# A nanobody interface with a BolA family regulator

The target was a bacterial transcriptional regulator of the BolA family, possibly a single domain of the full protein. Its binding site consisted mainly of two stretches of chain in which helix gave way to loop. Alanines and prolines made up much of this surface, alongside exposed backbone groups and a few charged side chains.

Target sequence: MSVTDTLTQKLREAFTPESLDVIDESNLHEGHAGHSGRSETHFRVHIVSPAFAGKSRIERHRMVNDLLAAELKGGVHALAIKAKAPGEA

Starting nanobody (VHH) sequence: EVQLVESGGGLVQPGGSLTLSCAASGFTFSTSSMAWYRQAPGKKRELVAFIAYTGFISYMDSVKGRFTISRDNAKNSVYLQMNSLRAEDTAVYYCAAYDIRKRGWSWGQGTLVTVSS

Modelled complex:
Amino acid sequence: MSVTDTLTQKLREAFTPESLDVIDESNLHEGHAGHSGRSETHFRVHIVSPAFAGKSRIERHRMVNDLLAAELKGGVHALAIKAKAPGEA
Amino acid sequence: EVQLVESGGGLVQPGGSLTLSCAASGFTFSTSSMAWYRQAPGKKRELVAFIAYTGFISYMDSVKGRFTISRDNAKNSVYLQMNSLRAEDTAVYYCAAYDIRKRGWSWGQGTLVTVSS
């Protein structure tokens, strides 16, 4: 199971989102060197979830980082998070 | 087929209380997260309260301390106890359930709550 699949599954189970995008952006951070043995190191997460209602931006990031702590200690080096409650612009 | 039937809405004075109920069928309730949403005339639907199947609960800021979400897995029901009601709480209230097969939320038809001042 890919890291992308693992992140997606964990986020879906924990936060039951209205919408979820998990995007591997590792190629954007490698430059053009041509030698990289690593994919799935940089992710963008866009998530809209009722679990975030009444939570500050800092708290939402903590909730996501805590959920994904194992992956962040492993091969995931960066996680860009946009976490919203339903109905937020 | 997911079915969600809300009840308990009505007319109430400011400062009053109502209990909304939602009877659920057509899915495994005990492993499904549930929520209440509301929509006032001319406004977007907004989340009011959320209860995960694990027991985690969240509320929108304007209802914290006044509203309580709860669930009864034996009765396949979710509830919203609304206290200290205000005019701005006037809306159609919708029960919602997370449907794992759709990877998304399913909705009831709603129950009207009117807080008259």

Residues are numbered sequentially along each chain, without an antibody numbering scheme. On the target, one stretch ran from R12 to E18 and the other from P50 to K55, with M63 and P86 completing the site. In the starting design, the nanobody's CDR1 and CDR3 loops faced the first stretch, CDR2 faced the second, and framework residues touched both.

Each round made one mutation in the current lead, the best design up to that point, and was judged against it. All structures and effects were computed, and none was measured in an experiment.

## CDR1 and the target's T16

Round 1 introduced S33N, which was predicted to boost binding. The binder's serine had rested against target T16, and asparagine kept that contact while adding a hydrogen bond to the same residue. An amide reaches farther than a serine hydroxyl and can both donate and accept hydrogen bonds, which probably suited this polar spot. S33N was carried forward.

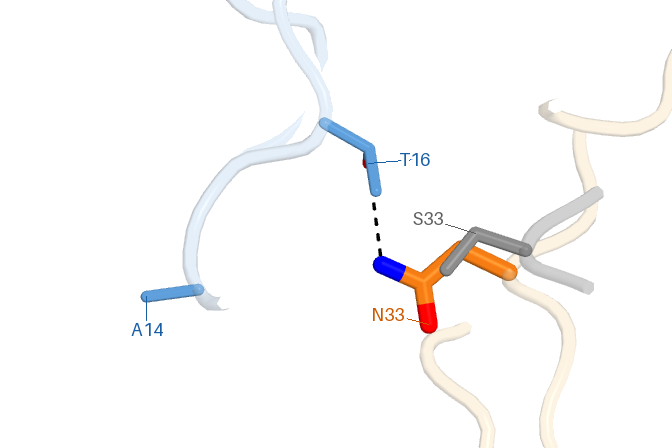
S33N beside target A14 and T16, with the old side chain in gray, the new one in orange and the target's residues in blue. Only one of the repeated predictions is pictured each time, with dashes for its possible hydrogen bonds; some don't hold up in repeat predictions, and the text doesn't count them.

## CDR2 and the surface around the target's A51

With S58N in round 2, predicted affinity was far lower. Binder S58 had formed a hydrogen bond to the backbone of target P50 and lain against A53. The asparagine variant could not be placed reliably on the target, so there were no new contacts to inspect. A serine so close to the target's main chain may have left little room for anything larger. The current lead kept S58.

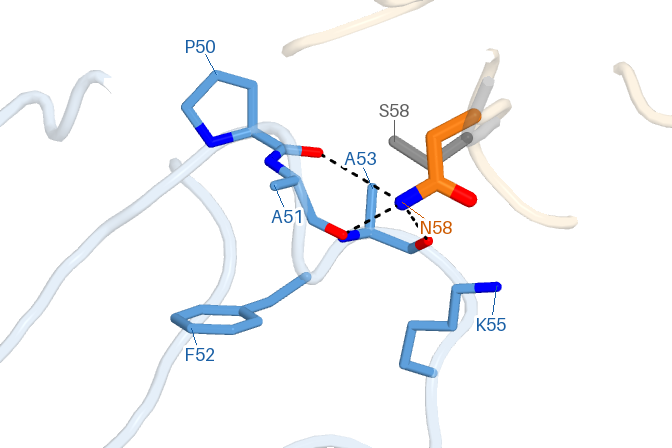
S58N, shown with target P50, A51, F52, A53 and K55.

In round 3, F56M was predicted to be advantageous. The binder's phenylalanine had touched target A51, K55 and M63, and methionine retained A51 and M63. Nearby, the backbone of binder I57 gained a hydrogen bond to target K55, and binder S58 settled against target A51. Farther away, binder N33 bonded to the backbone of target A14.

There were losses too: binder S58 and W105 gave up their hydrogen bonds to the backbones of target P50 and T16, respectively. Replacing a rigid ring with a slimmer chain plausibly let CDR2 sit better overall. F56M joined S33N in the current lead.

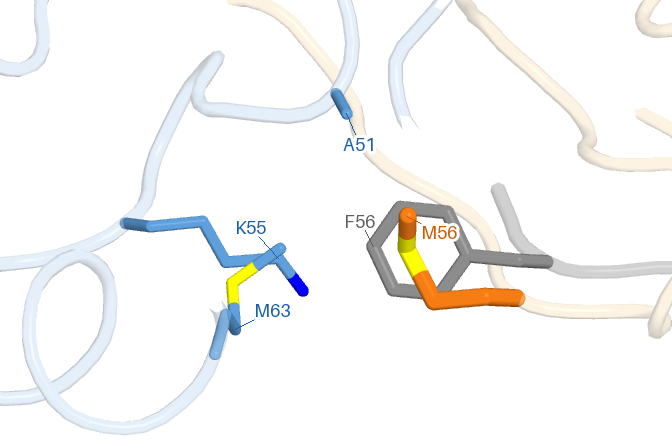
F56M among target A51, K55 and M63.

Round 4 changed the same position with M56L, and predicted affinity was higher. Leucine stayed against target M63 and exchanged the contact with A51 for one with F15. Binder F50 now touched target T16, and binder S58 recovered its hydrogen bond to the backbone of target P50. Binder N33 moved its backbone partner from target A14 to E13 and lost its packing against T16, while binder Y37 lost its bond to target E18.

Leucine is hydrophobic like the earlier residues, but smaller than phenylalanine and less flexible than methionine. That compact shape may have fitted the nonpolar patch best. M56L was kept.

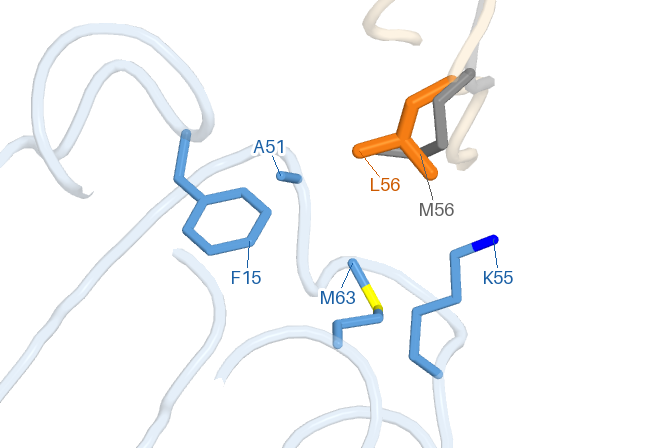
M56L with target F15, A51, K55 and M63.

## CDR2 and CDR3 across both stretches of the site

Y53F, in round 5, was predicted to leave binding about the same. Binder Y53 only grazed target E13, and phenylalanine did likewise. The tyrosine hydroxyl, the only difference between them, therefore seemed to contribute little. The mutation was not adopted.

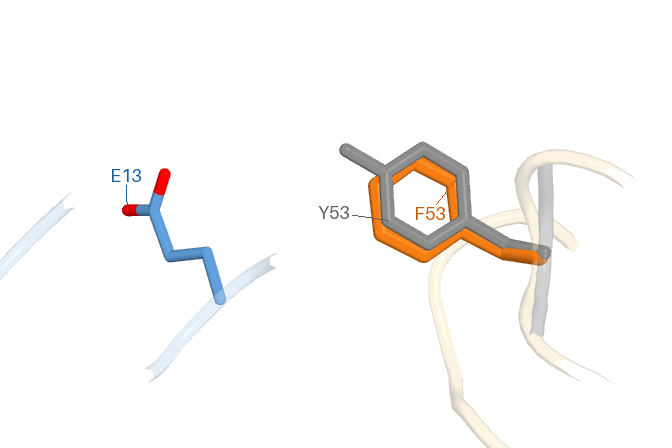
Y53F next to target E13.

Round 6 tested W105L, which was predicted to diminish binding. The binder's tryptophan had leaned on target T16, whereas leucine found no lasting contact with the target. Elsewhere, binder K64 gained packing against target G54, and binder M60 lost its contact with target A53. Leucine was probably too short to cover the surface that the broad ring had reached, so hydrophobicity alone did not appear sufficient. W105 stayed.

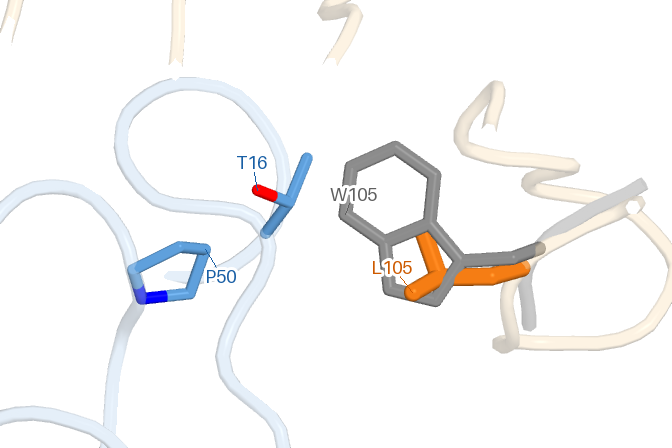
W105L, shown with target T16 and P50.

In round 7, Y59N was predicted to be tolerated, with no real gain or loss. Binder residue 59 made a hydrogen bond from its own backbone to that of target G54, both before and after the mutation. A main-chain bond can survive a large change of side chain as long as the local fold holds, which likely explained the result. The current lead retained Y59.

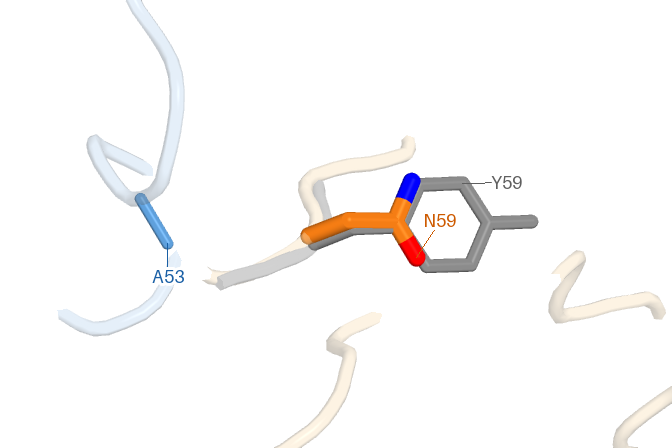
Y59N near target A53.

Predicted affinity was essentially unchanged by W105F in round 8. Phenylalanine preserved the contact with target T16 and also reached P50, while binder Y37 regained its hydrogen bond to target E18. Read alongside the leucine result, this suggested that position 105 needed an aromatic face, which either ring could supply. The added contacts brought no clear advantage, and tryptophan remained.

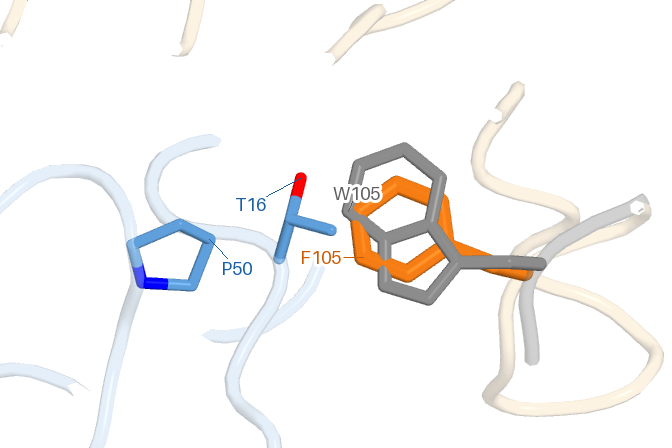
W105F with target T16 and P50.

Round 9 brought Y53N, also predicted to be neutral. The faint contact between binder Y53 and target E13 disappeared, and asparagine made no stable one in its place. Since neither the hydroxyl nor the whole ring was missed, this side chain appeared peripheral to the interface. The current lead was unchanged.

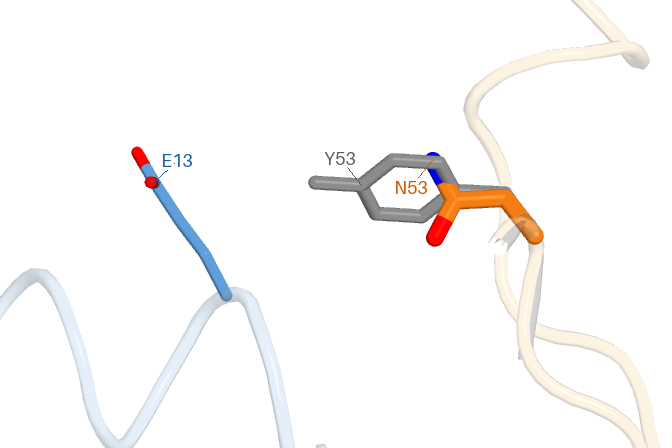
Y53N beside target E13.

A52L, in round 10, was predicted to diminish binding sharply. Binder A52 had only brushed target A14, yet with leucine there the model gave no dependable arrangement of the complex. The likeliest reading was that alanine occupied a tight space, where a larger branched chain would crowd the target or distort CDR2. A residue with little contact does not necessarily have room to grow. Alanine was retained.

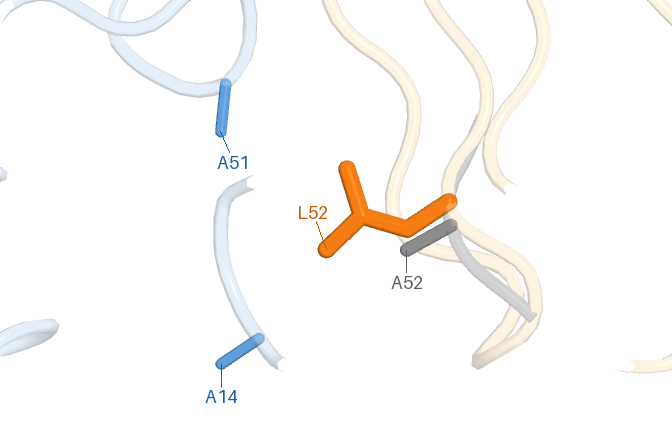
A52L, shown with target A14 and A51.

## CDR3 and the target's R12 to P17

In round 11, I100N made little difference to predicted affinity. The binder's isoleucine had lain against target R12 and E13, and asparagine held no steady contact with either. Long charged side chains on a protein surface are often mobile, so packing against them may have been worth little here. The mutation was not carried forward.

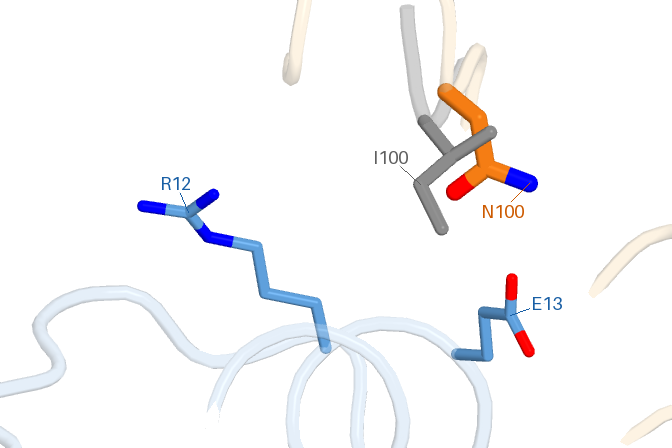
I100N near target R12 and E13.

Round 12 made the mutation R103K, which was predicted to be damaging. Binder R103 had packed against target R12 despite their shared positive charge. Lysine kept the like charges close but lost the packing. Binder N33 traded its hydrogen bond to target T16 for a simple contact, and binder F50 and W105 both lost touch with T16, although binder Y37 bonded to target E18.

The flat guanidinium groups of two arginines can stack, something a lysine amine cannot reproduce. Such a fit may have helped to seat this side of the interface. R103 stayed.

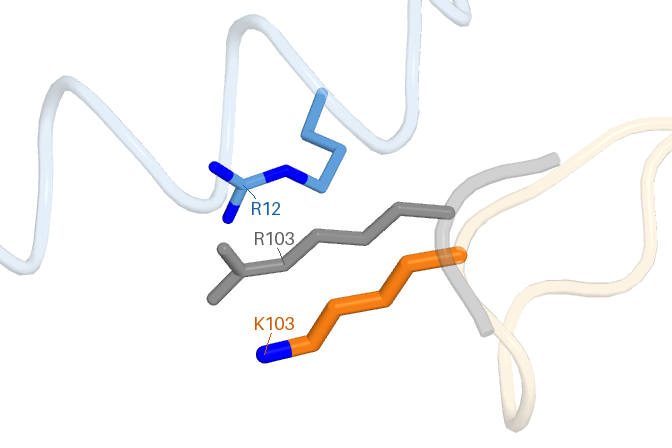
R103K opposite target R12.

Predicted affinity was also lower with R103Y in round 13. Tyrosine removed the charge repulsion, maintained the packing against target R12 and added a hydrogen bond to it. These changes looked favorable, so the contacts did not explain the outcome. Neither another cation nor a flat neutral ring had matched arginine, and the current lead kept it.

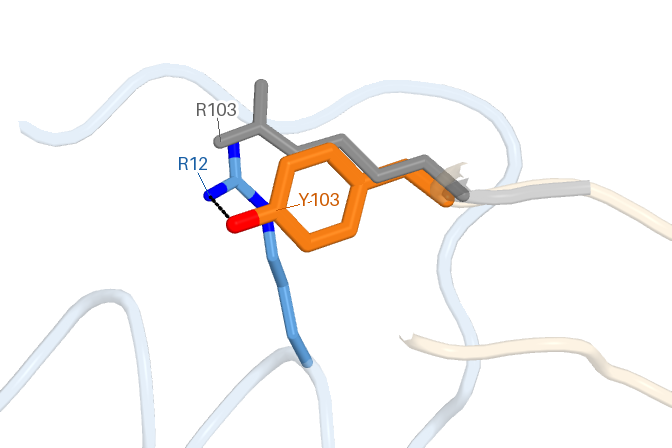
R103Y beside target R12.

In round 14, Y98K was predicted to diminish binding. Lysine touched target T16 just as the binder's tyrosine had, and the only loss was the contact between binder M60 and target A53. That offered little explanation, although another positive charge may have been unwelcome in an already basic CDR3 near target R12. The mutation was set aside.

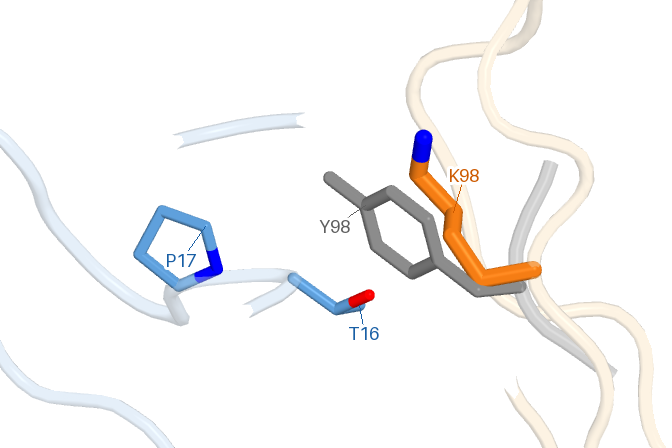
Y98K with target T16 and P17.

In round 15, Y98G was predicted to boost binding. Glycine, having no side chain, scarcely reached target T16. Binder N33 gained a hydrogen bond to the backbone of target A14, and binder S58 switched its backbone partner from target P50 to A51. Contacts were lost between binder F50 and target T16, and between binder L56 and target F15.

Tyrosine and lysine are both long, and removing that bulk may have allowed the neighboring loops to settle differently against the target's backbone. Glycine's conformational freedom could also have helped. Y98G entered the current lead alongside N33 and L56.

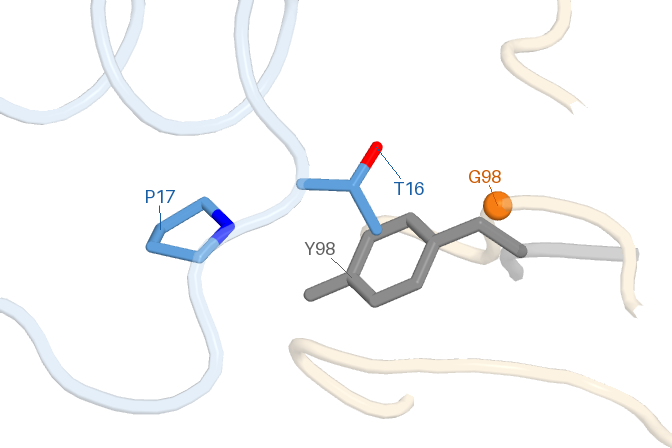
Y98G, shown with target T16 and P17.

## CDR2 against the target's backbone

Round 16 applied S58N to the updated lead, and predicted affinity was much lower. This time the contacts could be examined. Like serine, asparagine lay against target A51 and A53 and bonded to the A51 backbone, and it added a bond to the P50 backbone. Binder Y37 also gained its bond to target E18.

The neighbors, however, suffered. Binder L56 left target M63, the backbone of binder I57 lost its bond to target K55, and binder K64 lost its bond to the backbone of target G54. The larger side chain seemed to satisfy itself by displacing the surrounding segment, so S58 was retained.

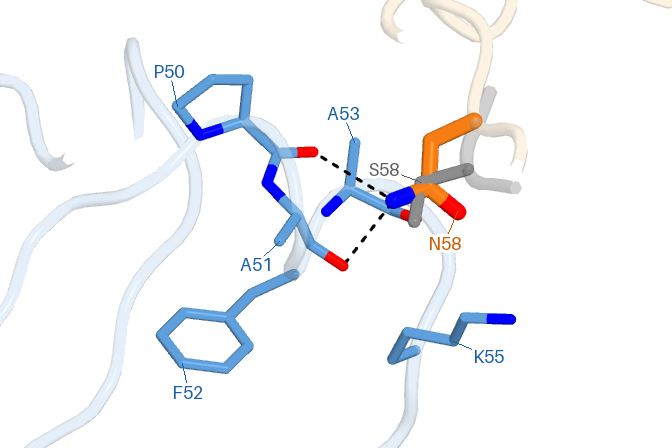
S58N in the design carrying G98, with target P50, A51, F52, A53 and K55.

S58R, in round 17, was predicted to be severely damaging. Where the binder's serine had nestled against target A51 and A53, arginine yielded no trustworthy model of the complex. This agreed with both asparagine results in suggesting a strict limit on size. The current lead stood.

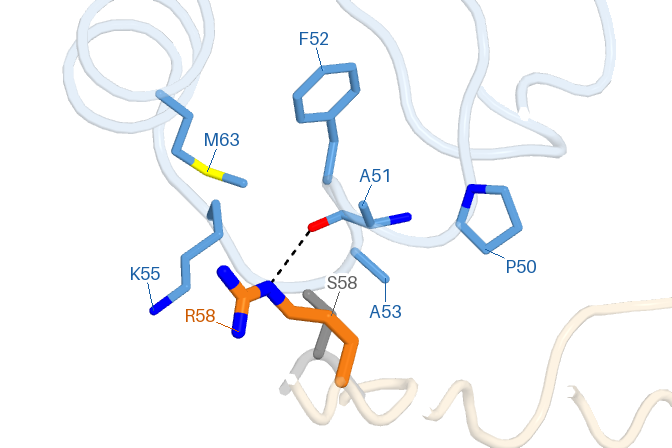
S58R with target P50 through A53, K55 and M63.

## What the predictions favored at this site

The best design overall was the one from round 15. It differed from the start by S33N/F56L/Y98G, with leucine reached by way of methionine, and its predicted affinity was far higher. Its interface was modelled with confidence.

Final sequence: EVQLVESGGGLVQPGGSLTLSCAASGFTFSTSNMAWYRQAPGKKRELVAFIAYTGLISYMDSVKGRFTISRDNAKNSVYLQMNSLRAEDTAVYYCAAGDIRKRGWSWGQGTLVTVSS

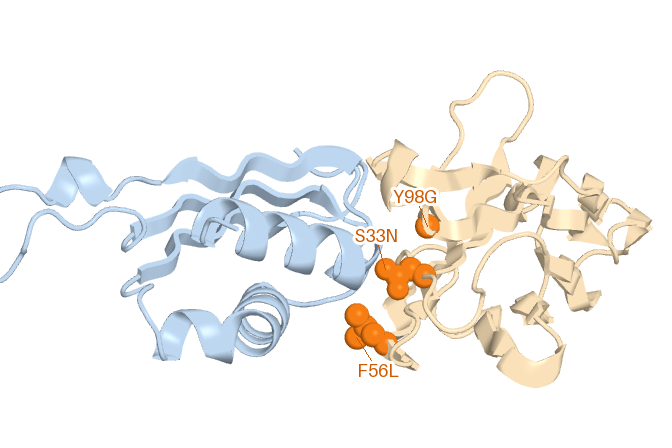
The whole final complex, with the target in pale blue, the binder in pale orange and the changes S33N/F56L/Y98G as orange spheres.

The predictions favored a binder that met this target's exposed backbone with compact polar side chains. Asparagine at binder position 33 bonded to target T16 and to the backbones of E13 and A14, while serine at 58 bonded to the backbone of target A51. Binder K64 and the backbone of I57 extended this network to target G54 and K55, respectively.

Nonpolar contacts surrounded these bonds. At binder position 56, facing target A51 and M63, leucine was preferred to methionine, and methionine to phenylalanine. Binder L47 covered target P50 and P86, and binder F50 met target F15, P50 and A51, although neither position was varied. In CDR3, the predictions favored glycine at 98, arginine at 103 and an aromatic ring at 105. Binder positions 53, 59 and 100 tolerated the substitutions tried.

Above all, the predictions argued against extra bulk at binder positions 52 and 58. They also disfavored lysine at 98, lysine or tyrosine at 103, and leucine at 105. An added hydrogen bond was no guarantee of higher predicted affinity, and had to be weighed against what happened across the rest of the interface.